Scientist: The target is the rhodanese domain-containing protein from Thoracicalcarea, and these are the two chains.
Target sequence: MHSLQAADFAAVKEAVDTGSATIVDVRNPGELQEEGKIPKAINLPLPELKQAMELSAEEFQQKYGCARPGQTEPLILHCKGGIRAAKAAGQLTESGYSNLKVYQGSFADWVSNGGPVEK
Starting binder: EEIFEFESEEDRIIFRFVYQRYRPEIEAFYREYPGLSGRLHVYEIGDDGPLVVYLRIESPSDAVLAFDDDGDVFAFRSEADALRRYQ

Predicted complex (target, then binder):
């Protein structure tokens, strides 16, 4: 059984502060440009996520500017309100990812709690 | 939860998080539209549109409870009404 749990604001803040998990933002790039992002989050837009996991390591690095996260690496997925992130978790589970958490409330909760935002 | 049918493991995961976050709204919906089973549908509106998840009551009502990606929850008398809201 894959470890699929919820993350809260404190868990995401810890990931930002210490790197305890990789934060994955599945919103569309325009949303990050317009509204900002959680610091250190990588953007893997949901519509292309499944295909992104099928790329070679070199193709992924070239397209997303970062290494593809390992399948056992702690990941925290988020979007704006959490529903896209839950869908992303299902897709990544099917791709063999075993250490996933979903940030319920996502970017909206981050902003509501006064989390720092990068533009 | 064991009374819901899912088309995929992805849908089961989505429902789990929706149920965990919105349990009071789901329970209120079932009190208003008493059905003992439901079907989860995940619906994307447009290529870049909001992801809408809705829970359809099979009988005697066609009512749906929709959960959008802004975190809002709406009840509709039918799936068609829900889709119209997000066009």
Whatever we say here about binding comes from computed structures and predictions; none of it has been measured at the bench. The starting design is the first baseline. What happens with I13Q and F17L together?

Colleague: Both residues sit on the binder's first helix. Ile13 rests on the target's Leu4, while Phe17 reaches Leu4, Gln5, Ala6, Ala86, Val102 and Gln104. The variant is predicted to bind more weakly, so the baseline stays. The model gives no reliable placement for it, so there are no new contacts to read. A plausible reason is lost greasy surface, since glutamine is polar and leucine is smaller than phenylalanine.

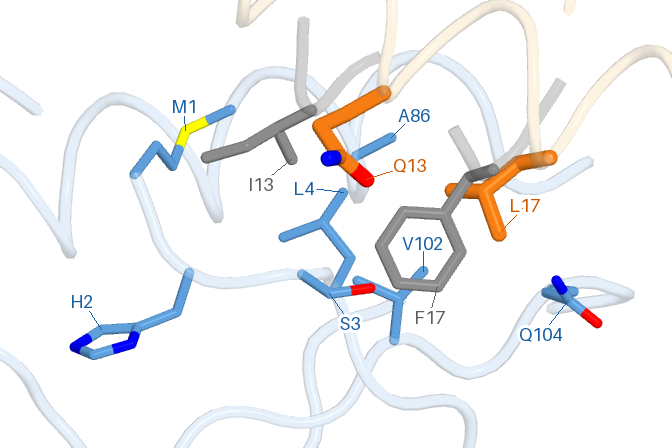
Close-up of I13Q and F17L, with old side chains in gray, new ones in orange, and the target's Met1, His2, Ser3, Leu4, Ala86, Val102 and Gln104 in blue. Dashes in these pictures mark polar contacts in a single prediction; the text follows the consensus of the predictions, so the two can differ.

Scientist: Next, from the same baseline, E10S with V53L?

Colleague: Glu10, on the first helix, lies against the target's Lys87 but also near Glu94, which carries the same charge. Val53, on a strand, touches the target's Ile83. This variant ranks level with the baseline, which is kept. Ser10 now sits against the target's Gly90 and Glu94, and Leu53 still meets Ile83. Perhaps losing an attraction to Lys87 and a repulsion from Glu94 roughly cancel.

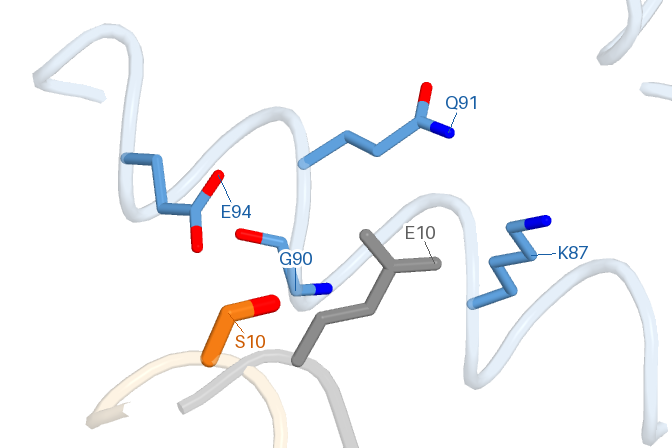
Close-up of E10S with the target's Lys87, Gly90, Gln91 and Glu94.

Scientist: And Q20E alone?

Colleague: Gln20 is further along that helix, hydrogen-bonded to the target's Gln104. With glutamate there, predicted binding is essentially unchanged, and the baseline stands. Glu20 only grazes Gln104, while the binder's Asp48 picks up a hydrogen bond to the target's Asn28. That gain may offset the loss.

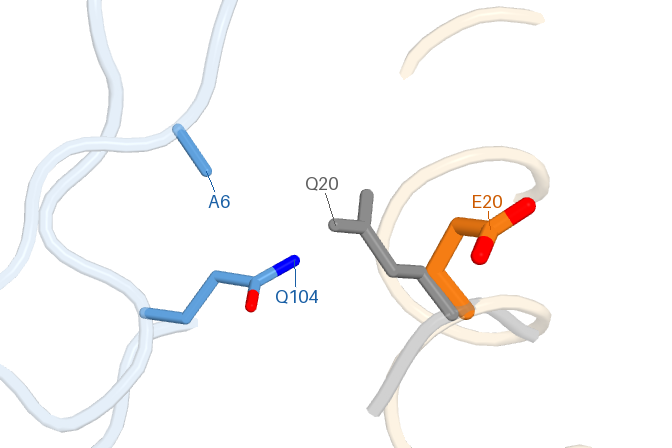
Close-up of Q20E with the target's Ala6 and Gln104.

Scientist: Now two loop positions: D48T and D69W.

Colleague: Asp48 is only marginally in touch with the target's Asn28. Asp69 does more: its backbone hydrogen-bonds to the backbone of the target's Gly81, and its side chain forms a salt bridge with Arg84. The variant comes out about even with the baseline, so neither substitution is carried forward. Thr48 has no lasting contact, and Trp69 lies on the target's Asn28 and Arg84. The broad aromatic surface possibly makes up for the lost charge pairing.

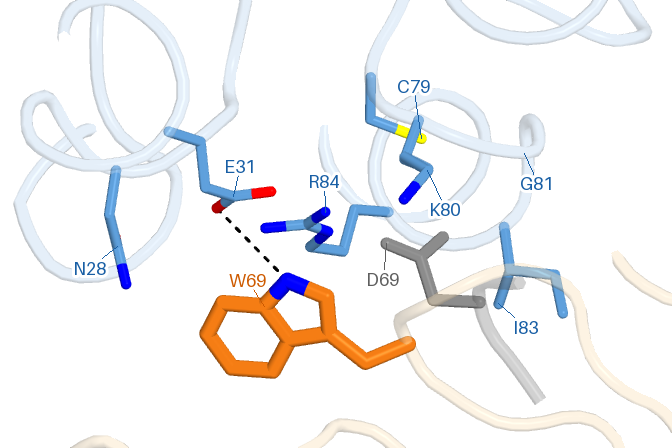
Close-up of D69W with the target's Asn28, Glu31, Cys79, Lys80, Gly81, Ile83 and Arg84.

Scientist: What about I13F together with E44P?

Colleague: Ile13 touches the target's Leu4, and Glu44, on a strand, forms a salt bridge with the target's Lys87. This variant is a better predicted binder and becomes the baseline, with both substitutions carried forward. Phe13 reaches the target's Leu4, Ala89, Gly90 and Thr93, whereas Pro44 touches nothing consistently. Glu10 also gains a salt bridge with the target's Lys50. The larger aromatic ring probably helps by covering more surface, although the pair was not separated.

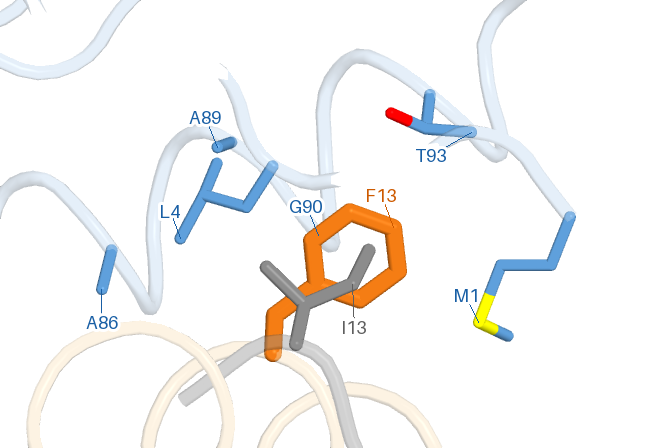
Close-up of I13F with the target's Met1, Leu4, Ala86, Ala89, Gly90 and Thr93.

Scientist: On that new baseline, E10F and D69S?

Colleague: Glu10 now pairs with the target's Lys50, lies against Lys87 and hydrogen-bonds to Gln91. Asp69 has its salt bridge with the target's Arg84 and hydrogen bonds around Gly81, Gly82 and Ile83. The variant ranks far lower, and the baseline is unchanged. Its pose is too uncertain to interpret. Both substitutions remove a negative charge that faces positive target residues, which is the likeliest reason, but their shares can't be divided.

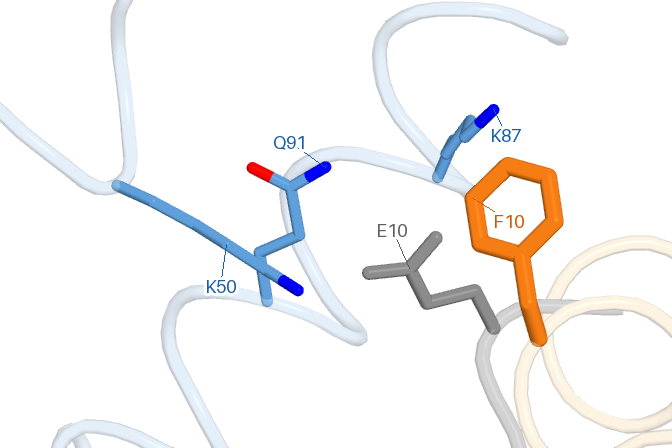
Close-up of E10F, laid onto the earlier design's pose, with the target's Lys50, Lys87 and Gln91.

Scientist: R21H with D48N?

Colleague: Arg21, on the helix, comes just within reach of the target's Gln104 and Gly105. Asp48 lies against the target's Asn28 and hydrogen-bonds to it through its own backbone. Predicted binding is much weaker, and the baseline holds. The model does not settle on a pose. The earlier contacts don't explain so large a drop, since both residues touch little and a backbone bond doesn't depend directly on the side chain.

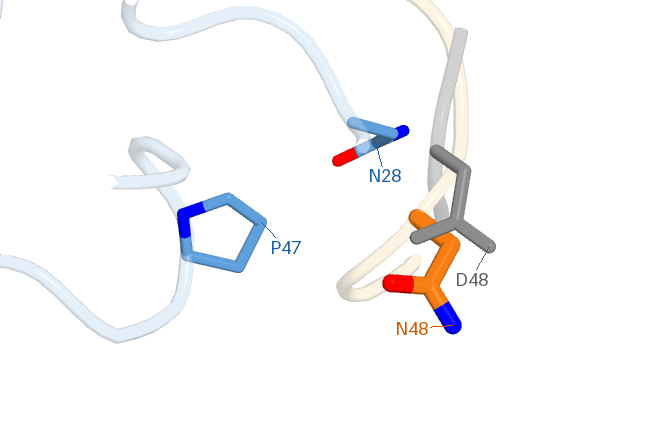
Close-up of D48N with the target's Asn28 and Pro47.

Scientist: Then R16L by itself?

Colleague: Arg16 is on the helix, where its side chain hydrogen-bonds to the backbone of the target's His2 and Ser3 and lies along Ser3 and Leu4. The variant is predicted to bind more tightly, and it replaces the baseline. Because this is a single substitution, the gain belongs to it. Leu16 now rests on the target's Met1. A greasy side chain probably suits this greasy neighbor better than a charged one, even at the cost of hydrogen bonds.

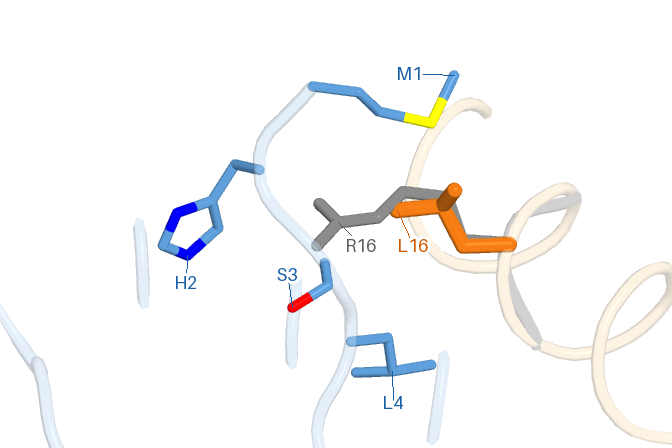
Close-up of R16L with the target's Met1, His2, Ser3 and Leu4.

Scientist: With Leu16 in place, F17N and D68L?

Colleague: Phe17 contacts the target's Leu4, Gly82, Ile83, Ala86, Val102 and Gln104. Asp68, at the end of a strand, is only just near Ile83. This one is a far poorer predicted binder, so the baseline remains. No dependable pose comes with it. Putting a small polar side chain where an aromatic ring met a mostly greasy patch is the probable cause, though D68L may contribute.

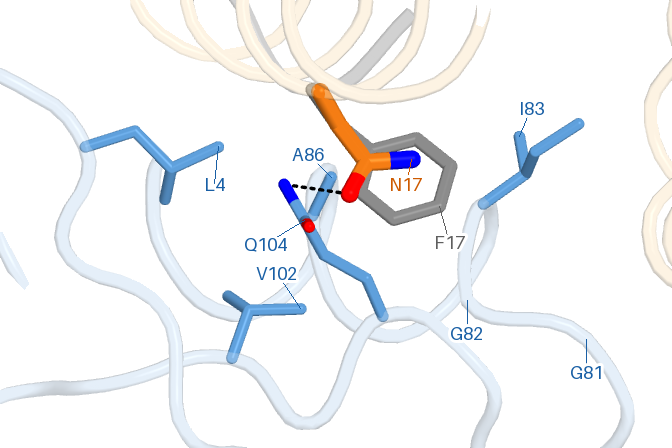
Close-up of F17N with the target's Leu4, Gly81, Gly82, Ile83, Ala86, Val102 and Gln104.

Scientist: A subtler one: E10D, alongside D48H?

Colleague: Glu10 forms salt bridges with the target's Lys50 and Lys87 and a hydrogen bond to Gln91, despite having Glu94 nearby. Asp48 holds the target's Asn28 through a backbone hydrogen bond. The variant ranks far below the baseline, which is retained. Again the modelled placement is unreliable. Aspartate keeps the charge but is shorter, so it may not reach the lysines as well; the effect of D48H can't be told apart.

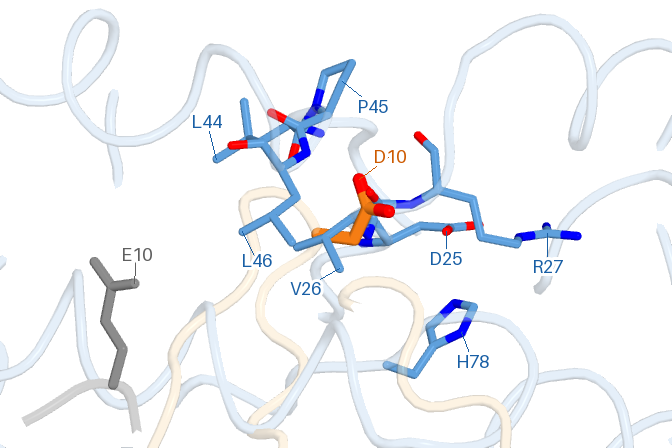
Close-up of E10D, laid onto the earlier design's pose, with the target's Asp25, Val26, Arg27, Leu44, Pro45, Leu46 and His78.

Scientist: F13I plus Q20E?

Colleague: Phe13 covers the target's Leu4, Ala89, Gly90 and Thr93. Gln20's side chain hydrogen-bonds to the backbone of Leu4 and to Gln104. Together the substitutions make predicted binding much weaker, and the baseline stays put. The model offers no trustworthy contacts. Q20E alone was neutral on the starting design, so the smaller side chain at 13 is the likelier culprit, but the baseline has changed since then.

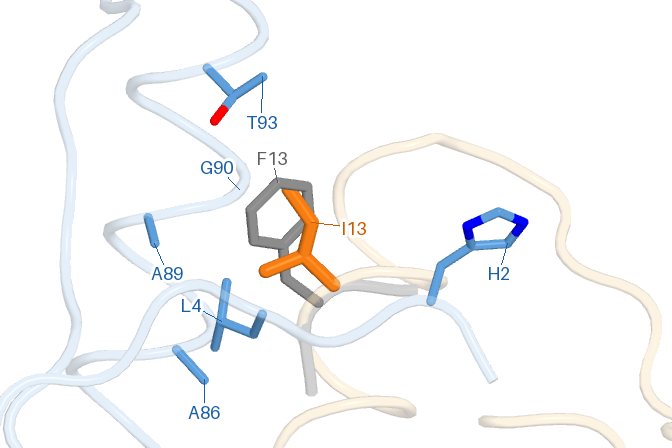
Close-up of F13I with the target's His2, Leu4, Ala86, Ala89, Gly90 and Thr93.

Scientist: F13Q with R21Q?

Colleague: Phe13 has the same neighbors as before, and Arg21 lies on the target's Gln104. This variant also falls far below the baseline, which is kept. Its pose can't be read with confidence. Glutamine lacks the ring's greasy surface, which fits the drop, while the part played by R21Q is unknown.

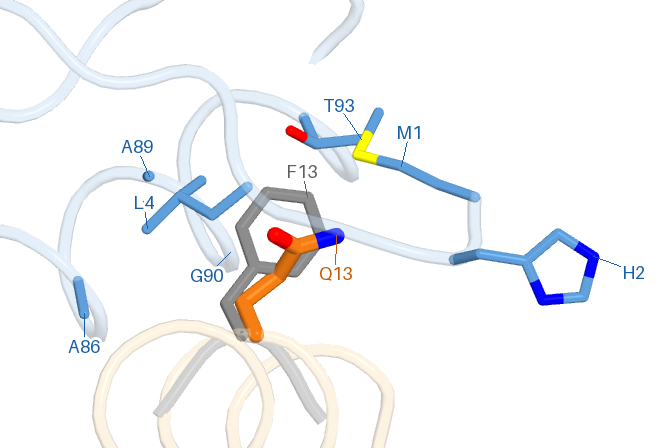
Close-up of F13Q with the target's Met1, His2, Leu4, Ala86, Ala89, Gly90 and Thr93.

Scientist: L16Y and F17I?

Colleague: Leu16 sits on the target's Met1, and Phe17 fills the patch formed by Leu4, Gly82, Ile83, Ala86, Val102 and Gln104. The variant is a much poorer predicted binder, and neither substitution is adopted. There is no firm pose to examine. Isoleucine is greasy but smaller than phenylalanine, so lost coverage is one possible reason; bulkier Tyr16 could be another.

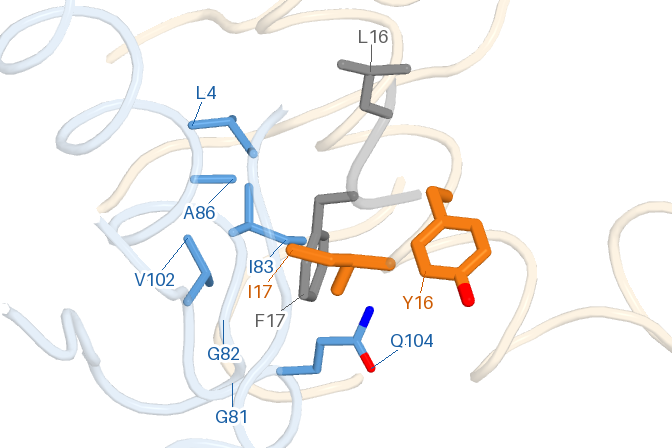
Close-up of L16Y and F17I with the target's Leu4, Gly81, Gly82, Ile83, Ala86, Val102 and Gln104.

Scientist: E9L and P50R?

Colleague: Glu9, near the start of the helix, lies against the target's Glu94, and Pro50, in a loop, has no steady contact. The variant ranks far higher and becomes the baseline, carrying both substitutions. Leu9 touches the target's His2, Gly90, Thr93 and Glu94. Arg50 forms a salt bridge with Glu31, though it also sits near the like-charged Arg84. Removing one acid from beside another and adding an opposite-charge pair both make sense, but nothing separates their contributions.

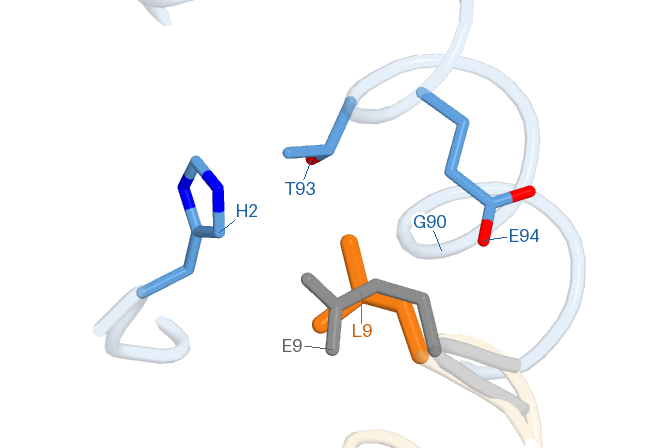
Close-up of E9L with the target's His2, Gly90, Thr93 and Glu94.

Scientist: From there, F13V and F17N?

Colleague: Phe13 now meets the target's His2, Ser3, Leu4, Ala89 and Gly90; Phe17 meets Gly82, Ile83, Ala86, Val102 and Gln104. Predicted binding is far weaker, so the baseline is untouched. Val13 reaches only Ala86, and Asn17 only Leu4 and Ala86. Leu9 also loses His2 and Gly90. Two aromatic rings have given way to smaller side chains, which likely uncovers much of the shared surface.

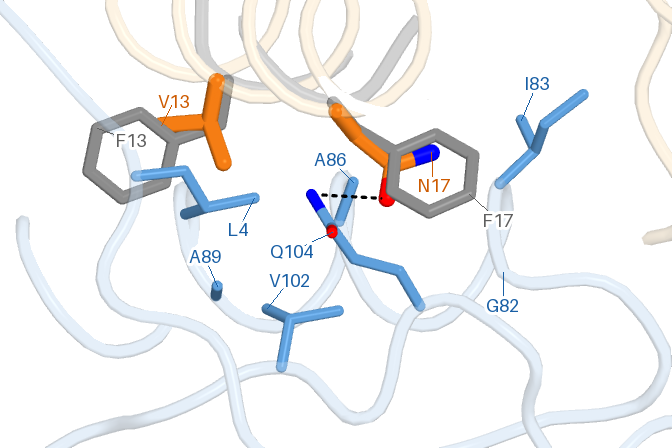
Close-up of F13V and F17N with the target's Leu4, Gly82, Ile83, Ala86, Ala89, Val102 and Gln104.

Scientist: Two strand positions away from the target: I57P and F74R?

Colleague: Neither Ile57 nor Phe74 has a steady target contact. The variant still ranks lower, and the baseline stands. Pro57 and Arg74 don't touch the target either, so the contacts can't explain the result. Harm to the binder's own fold is a possibility, because proline often disrupts strands.

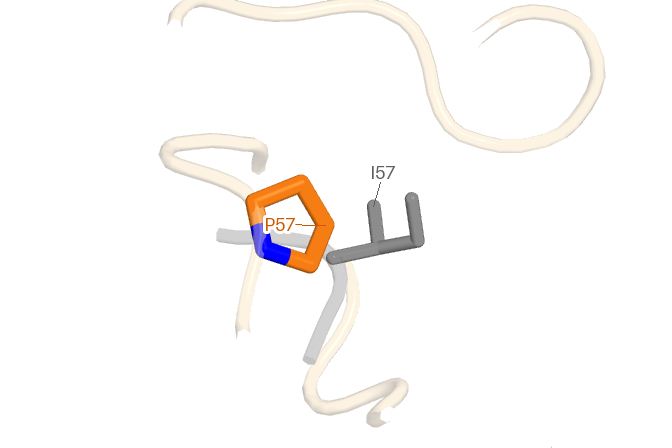
Close-up of I57P, with no target residue near enough to be drawn.

Scientist: And Y19Q with L51A?

Colleague: Tyr19, on the helix, has no steady target contact, whereas Leu51, on a strand, covers the target's Ile83 and Lys87. This variant is predicted to bind far more weakly and is not carried forward. Ala51 touches nothing steadily, and Asp69 loses its backbone bond to Gly81. Alanine is probably too small to fill leucine's place, though Y19Q may matter too.

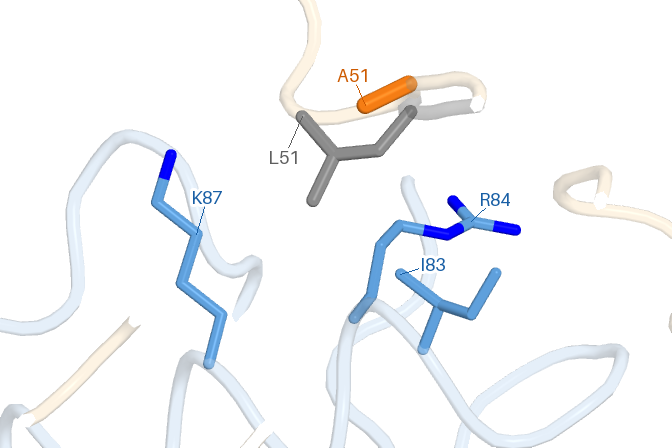
Close-up of L51A with the target's Ile83, Arg84 and Lys87.

Scientist: Which design is best overall?

Colleague: The one with E9L and P50R, which also carries I13F, E44P and R16L. It is a far better predicted binder than the starting design.
Best design: EEIFEFESLEDRFIFLFVYQRYRPEIEAFYREYPGLSGRLHVYPIGDDGRLVVYLRIESPSDAVLAFDDDGDVFAFRSEADALRRYQ

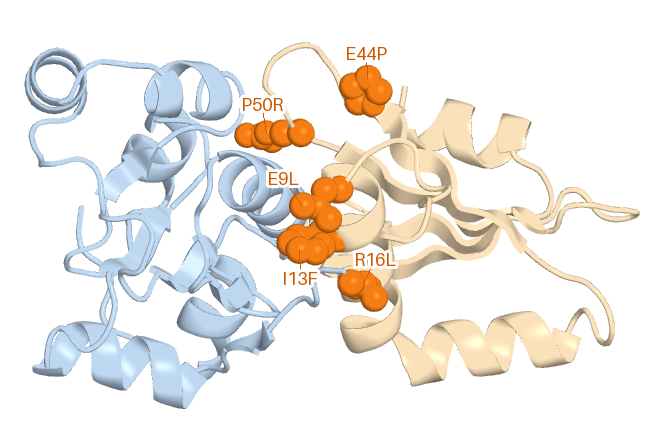
The whole complex, with the target in pale blue, the binder in pale orange, and side chains that differ from the start as orange spheres.

Scientist: So what does this target want from a binder?

Colleague: The predictions favor a helix with a greasy face. Positions 13 and 17 call for phenylalanine, against the target's Leu4 and Ala89 at one and Ile83, Ala86 and Val102 at the other. Every smaller or polar replacement tried for those rings came with a drop, though always alongside another substitution. Leucine suits position 16, near the target's first residues, and that result stands on its own. Leucine at 9 looks favorable too, but it arrived together with Arg50, which pairs with the target's Glu31.

Around that core, charge should match. Glu10 faces Lys87, and Asp69 and Asp70 face Arg84 and Lys80. Position 10 tolerated serine in the starting design, but phenylalanine and aspartate came with large drops later, each in a pair. Likewise, tryptophan at 69 was neutral early, while serine was part of a poor pair. Leu51 should probably stay large and greasy, over Ile83.

What to avoid, then, is shrinking or polarizing the helix's greasy face, placing acids beside Glu94 without a lysine to repay them, and assuming that residues far from the target are free to change.